# Fitting a minibinder to a dinitrogenase iron-molybdenum cofactor biosynthesis protein

This site poses a mixed chemical problem. Aromatic and aliphatic side chains lie among charged residues and loop backbone groups, so a binder must cover greasy surface without stranding polar atoms away from water. The target is a dinitrogenase iron-molybdenum cofactor biosynthesis protein from Desulfovermiculus, possibly just one domain of it.

Target sequence: MRICLAAYNHRLAALFDNATRLLLFEGQGEAFSPSGEVHPPGHGAPPRIAAVMACGAEVLICGALSRCTRHILSDSGLVIWDWVCGDIDQVLTAWSQGRLGDLSMPGCQRKVPCCLQHKS

Starting minibinder, 68 residues: SIEKDVRMMEKMLKAGAPVKKLESMAIDALRIAEKKGMDETSLLKFAHTVEEEMIKEEAAAAGTPPNN

Co-folded model of the target and the binder:
């Protein structure tokens, strides 16, 4: 399984559109190791969407994400955990333990991927 | 200040401003606040509120009421 973290410096970017690093991790179960890093060109969502789609990840973990960007990425079959915050190590640890929902931004309660959010 | 801007946008939301415009304004503010290292907490909370309102509007337009 390959996962992508949209990062700004040493943490998840608070806004996907600001991510300066797309960090790729590959692994099985709870063991994930770095497999690459992409530096999206330009500004804003379009070049970052293209980079995420090109990297071959099955999961994207990111911060704030506009509805339009979420739809484009979701339509490609990507599993999205948006509105997450934390340092990269915290995020990887929580992901591997199935506790990524504990890192939801204040006021956001995302316990499941966005495709399952319409149920309370 | 960020709190002042958020209060203005909250008033606009209650006054019926288009939620897509409010999302764009909040996203632009987040872009600036993150790059300047400012506290983003209230902007993130507001932006998420607007996102949820957009989801409700989409469900209503499709004839499927949003679940509480």
């Amino acid at each position: 399984m390959r996962i992508c973290l949209a990062a700004y410096n040493h943490r998840l970017a608070a806004l996907f559109d600001n991510a300066t690093r797309l960090l790729l991790f590959e692994g099985q179960g709870e063991a994930f190791s770095p497999s690459g890093e992409v530096h999206p060109p330009g500004h804003g969502a379009p070049p970052r969407i293209a980079a995420v789609m090109a990297c071959g990840a099955e999961v994207l973990i990111c911060g704030a994400l506009s509805r339009c960007t979420r739809h484009i990425l979701s339509d490609s079959g990507l599993v999205i955990w948006d509105w997450v915050c934390g340092d990269i190590d915290q995020v990887l640890t929580a992901w591997s333990q199935g506790r990524l929902g504990d890192l939801s931004m204040p006021g956001c309660q995302r316990k499941v991927p966005c495709c399952l959010q319409h149920k309370s | 200040s960020i709190e002042k801007d958020v209060r203005m946008m909250e008033k606009m939301l209650k006054a019926g401003a288009p939620v897509k415009k409010l999302e764009s304004m909040a996203i632009d503010a987040l872009r600036i606040a993150e790059k300047k290292g400012m506290d983003e907490t209230s902007l993130l909370k507001f932006a998420h509120t607007v996102e949820e309102e957009m989801i409700k509007e989409e469900a209503a337009a499709a004839g499927t009421p949003p679940n509480n």

Every structure and outcome here is a computed prediction, and none is a laboratory measurement. Each mutant is built from the incumbent, the best design so far, and compared with it. Residues belong to the binder unless marked as the target's.

## Mutant 1: K35H/L44F

Say we introduce K35H/L44F. Gain, loss, or no real change in predicted binding?

Prediction: Loss. In the starting design, K35 on helix 2 grazes target Y8, N18 and H43, while L44 on helix 3 rests against target W83 and M105. The mutant has no reliable placement, and neither mutation can be singled out.

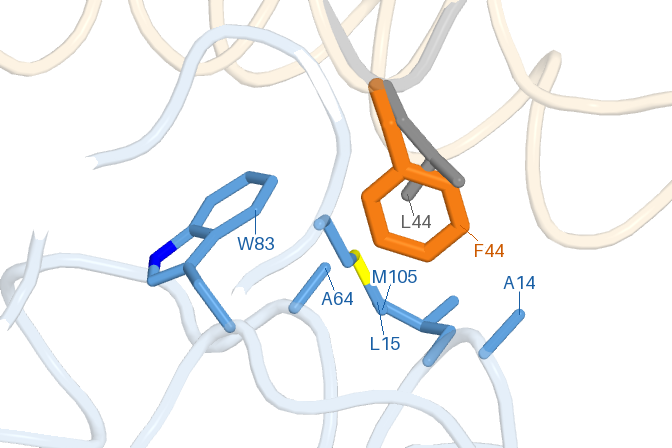
L44F, overlaid on the earlier pose, with the old side chain gray, the new one orange, and target residues including W83 and M105 blue. In every panel, a dashed line is a polar contact in that particular model; the discussion ignores those that don't recur across predictions.

## Mutant 2: E34R

Is E34R expected to improve binding?

Prediction: No, it binds worse. E34 on helix 2 nestles against target Y8, A13 and A14, hydrogen bonding to target N18 and the A14 backbone. No dependable pose emerges with arginine, plausibly because a long, positive hydrogen bond donor cannot replace a carboxylate acceptor.

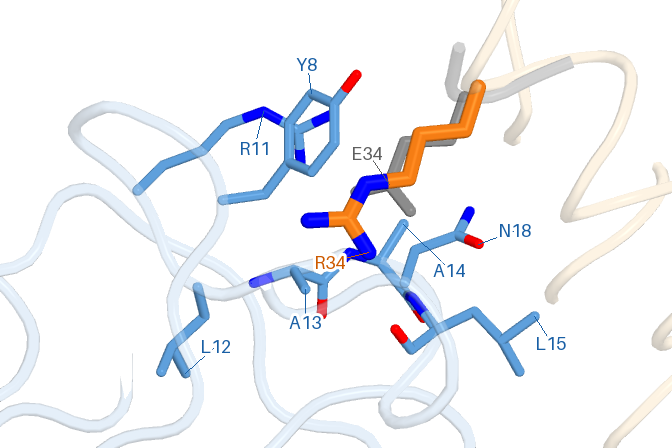
E34R, overlaid on the earlier pose, with target Y8, A13, A14 and N18.

## Mutant 3: E40L

Tighter or looser modelled binding after E40L?

Prediction: Much tighter, and this mutant becomes the incumbent. Position 40 on helix 3 trades a salt bridge with target R11 for a light touch on target A14. Elsewhere, E34 gains a hydrogen bond to the target L15 backbone, K35 settles against target N18, and E51 forms a salt bridge with target R67, while a few other contacts lapse. Leucine's own contact explains little; removing the charge may let neighbouring residues seat better.

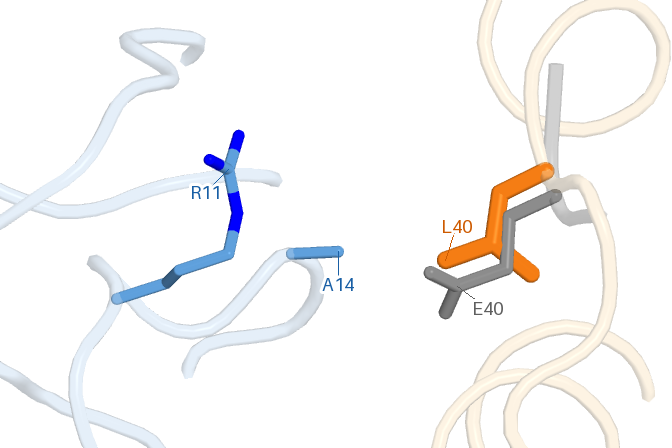
E40L with target R11 and A14.

## Mutant 4: E34W/N67D

Is E34W/N67D predicted to bind worse than the incumbent?

Prediction: Yes, far worse. The binder can no longer be placed with confidence. Loop residue N67 has no lasting target contact, so replacing E34's hydrogen bonding carboxylate with a bulky ring is the likelier cause, though the pair is not separated.

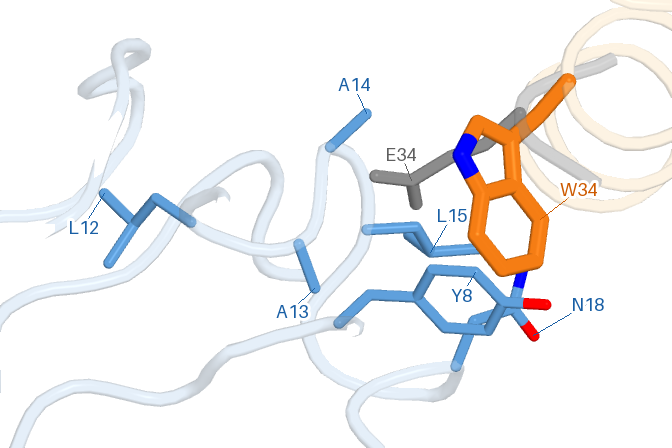
E34W with target Y8, A14, L15 and N18.

## Mutant 5: E23L

Suppose we make E23L. Does computed binding gain, lose or hold steady?

Prediction: A large loss. E23 on helix 2 lies against target S66 and hydrogen bonds to the target R67 backbone. Leucine cannot make that bond, which may be why no convincing pose remains.

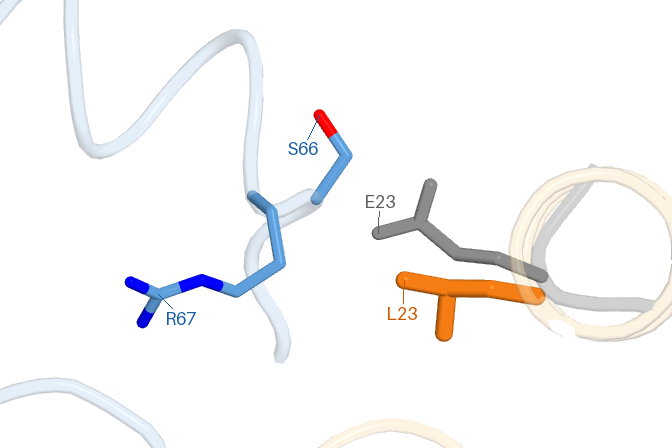
E23L, overlaid on the earlier pose, with target S66 and R67.

## Mutant 6: H48R

Does H48R improve predicted binding?

Prediction: Yes, binding goes up, and H48R joins E40L in the incumbent. Both histidine and arginine at this helix 3 position lean on target W83, so the contacts alone do not explain the gain. A long, positive side chain may suit the electron-rich tryptophan ring better.

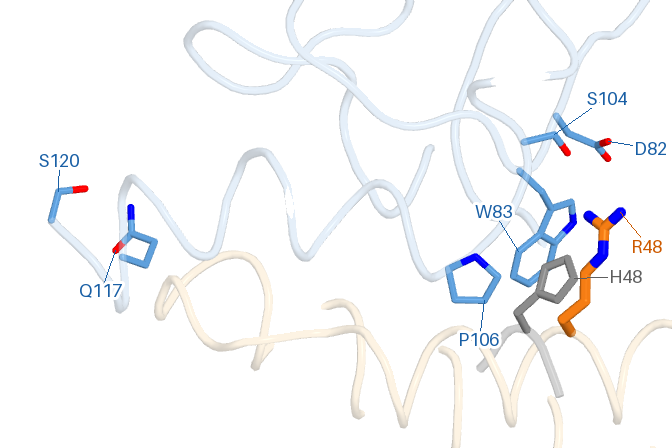
H48R with target D82, W83, S104 and P106.

## Mutant 7: E34D/L44A

Should we expect tighter or looser binding after E34D/L44A?

Prediction: Much looser. The mutant has no trustworthy pose. Aspartate keeps the charge but may fall short of the target A14 and L15 backbone. Alanine trims L44, which only skims the target in this incumbent. Either mutation could contribute.

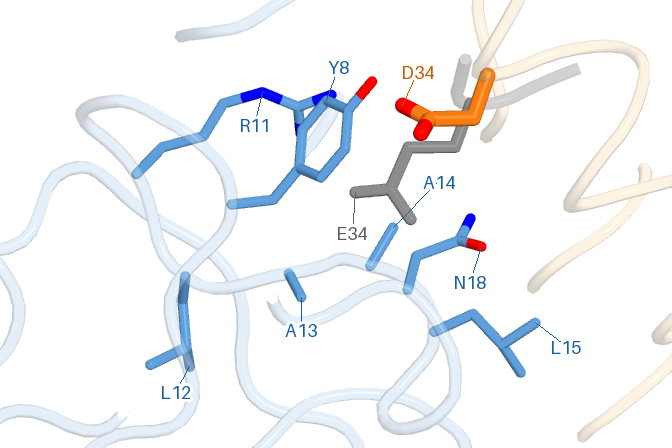
E34D, overlaid on the earlier pose, with target Y8, A14, L15 and N18.

## Mutant 8: K35R

Does K35R leave modelled binding worse than the incumbent's?

Prediction: No, it is about the same, and the incumbent stays. K35 sits against target N18, whereas arginine only brushes target Y8 and N18. Close packing here appears to matter little.

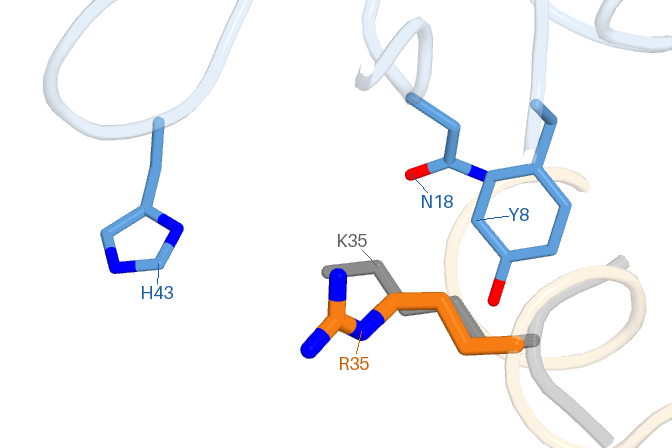
K35R with target Y8, N18 and H43.

## Mutant 9: E34T

Say we introduce E34T. Gain, loss, or no real change in predicted binding?

Prediction: A large loss. Threonine still touches target Y8 and hydrogen bonds to target N18, but the bonds to the target A14 and L15 backbone disappear. The binder shifts, and R31 and K35 lose contacts with target N18. A short, neutral side chain seems unable to do glutamate's job.

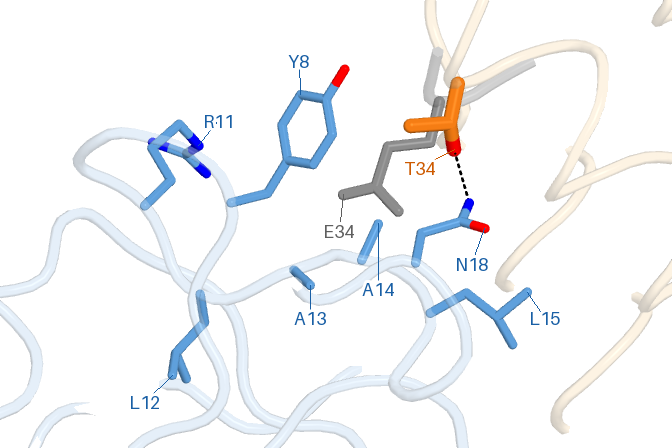
E34T with target Y8, A14, L15 and N18.

## Mutant 10: E23L/A47L

Is E23L/A47L expected to bind the target better?

Prediction: No, it binds far worse. In the incumbent, E23 bonds to the target R67 backbone and A47 on helix 3 touches target W83; the mutant's placement is uncertain. E23L alone is already very costly, so this says little about A47L.

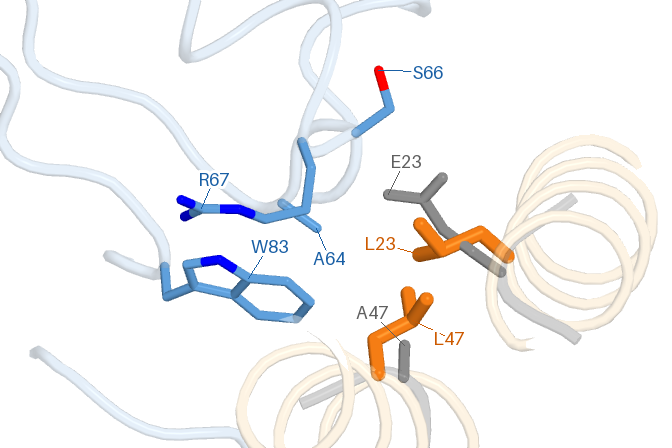
E23L/A47L, overlaid on the earlier pose, with target A64, S66, R67 and W83.

## Mutant 11: V19L/E51D

Tighter or looser computed binding after V19L/E51D?

Prediction: Tighter, and both mutations enter the incumbent. Position 19 on helix 2 has no persistent target contact with either residue. On helix 3, D51 keeps the salt bridge to target R67 and contact with target W83. It gives up a hydrogen bond to that tryptophan but also escapes the nearby negative charge of target D82.

Meanwhile, I27 reaches target S66, and R48 gains hydrogen bonds to target S104 and the M105 backbone. Reduced repulsion is a plausible explanation, although V19L may contribute indirectly.

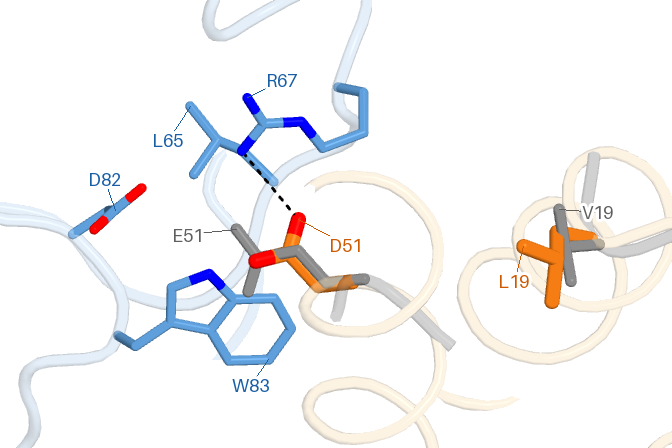
V19L/E51D with target L65, R67, D82 and W83.

## Mutant 12: R48K

Is R48K predicted to bind worse than the incumbent?

Prediction: No, it binds about the same, and R48 stays. Lysine still lies against target W83 but drops the hydrogen bonds to target S104 and M105. Together with H48R, this suggests that a cation beside the ring matters more than those bonds.

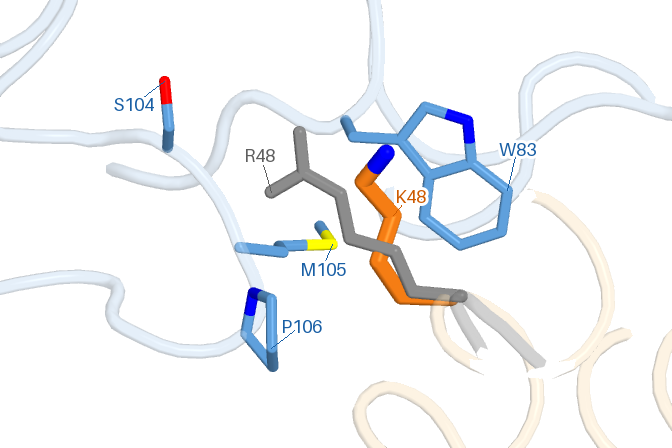
R48K with target W83, S104, M105 and P106.

## Mutant 13: E34P

Suppose we make E34P. Does modelled binding gain, lose or hold steady?

Prediction: A large loss. E34's hydrogen bonds give way to a faint contact with target N18, and proline may also distort helix 2. In the shifted pose, R31 pairs with target D17 and the L30 backbone bonds to target N18, but D51 loses its salt bridge to target R67.

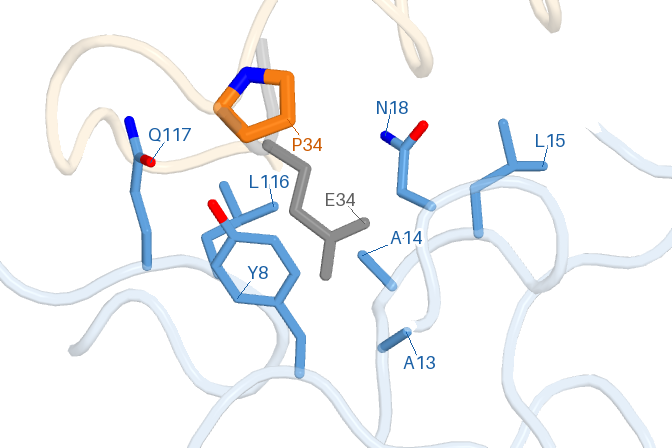
E34P with target Y8, A14, L15 and N18.

## Mutant 14: K35R/L44D

Does K35R/L44D improve predicted binding?

Prediction: No, it binds far worse. Position 35 leaves target Y8 and N18, and position 44 leaves target M105. The binder moves, also parting I27 from target S66 and L30 from target L15. Since K35R alone changes little in an earlier incumbent, suspicion falls on placing aspartate's charge against a nonpolar patch.

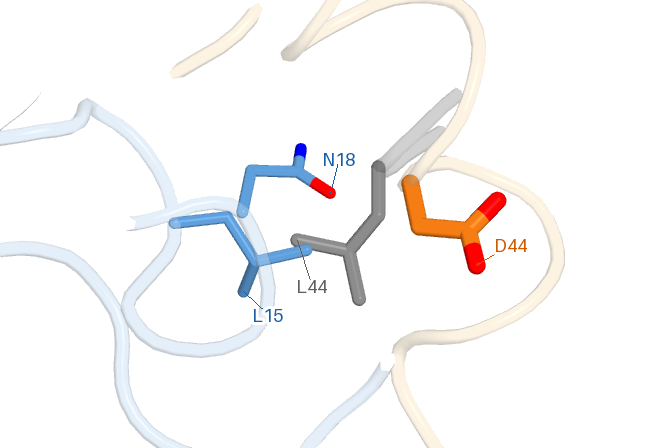
L44D, with the old binder overlaid on the new pose and target L15 and N18 shown.

## Mutant 15: E34K

Should we expect tighter or looser binding after E34K?

Prediction: Much looser. No reliable bound arrangement is found. Lysine reverses the charge and cannot accept hydrogen bonds, so it probably leaves the backbone NH groups of target A14 and L15 without a partner.

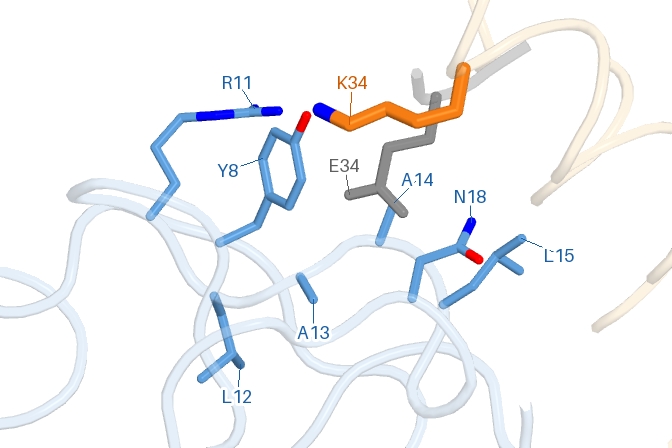
E34K with target Y8, A14, L15 and N18.

## Mutant 16: R31V/D39E

Does R31V/D39E leave computed binding worse than the incumbent's?

Prediction: No, it is about the same, and neither mutation is kept. Position 31 on helix 2 bonds to target N18 through its own backbone, so valine preserves that link while adding contact with target L15. Loop position 39 loses only a glancing contact with target Q109.

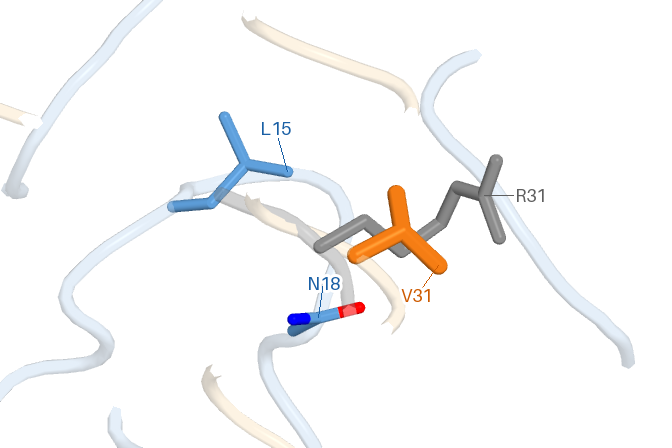
R31V with target L15 and N18.

## Mutant 17: M54D

Say we introduce M54D. Gain, loss, or no real change in predicted binding?

Prediction: Loss. M54 on helix 3 rests against target R67, and aspartate keeps that contact and adds a salt bridge. However, D51 loses its own bridge to that arginine, and K35 slips off target Y8. The two aspartates may be competing for one partner.

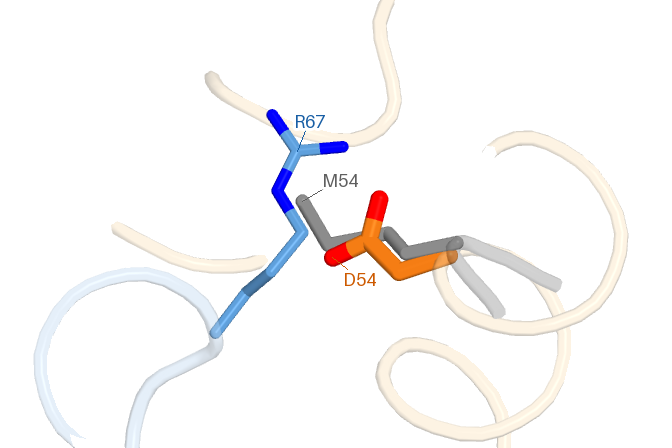
M54D with target R67.

## The resulting design

The best design is mutant 11, which carries V19L/E40L/H48R/E51D relative to the start. It is predicted to bind far better than the starting design, with a confidently modelled interface.

Final sequence: SIEKDVRMMEKMLKAGAPLKKLESMAIDALRIAEKKGMDLTSLLKFARTVDEEMIKEEAAAAGTPPNN

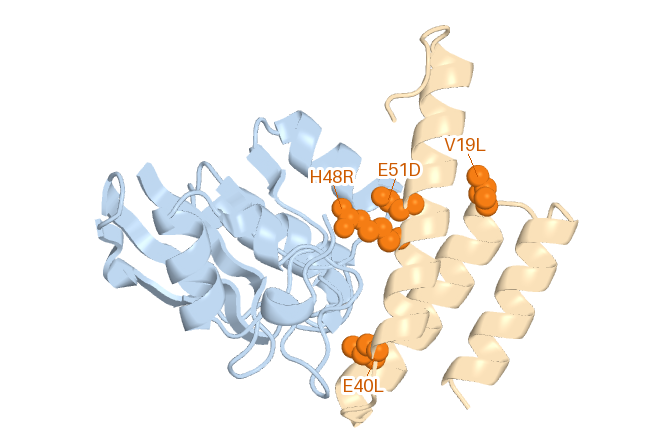
The whole final complex, with the target pale blue, the binder pale orange, and side chains that differ from the start as orange spheres.

## What this target wants from a binder

On helix 2, the predictions favor two glutamates that bond to target backbone: E23 at target R67, and E34 at target A14 and L15. Every mutant replacing either fares worse. Between them, I27 and L30 cover target L15, while positions 31 and 35 tolerate some change.

On helix 3, they favor leucine over glutamate at 40, arginine or lysine at 48 beside target W83, and probably leucine at 44 against target M105, although that position is never mutated alone. Target R67 is met by acidic D51 (introduced together with L19) and E58, along with nonpolar M54 and I55.

The predictions argue against disturbing E23 or E34, adding another acid at 54, and probably placing one at 44. They also caution against valuing a salt bridge in isolation: E40L removes one and improves the design, while M54D forms one and sets it back.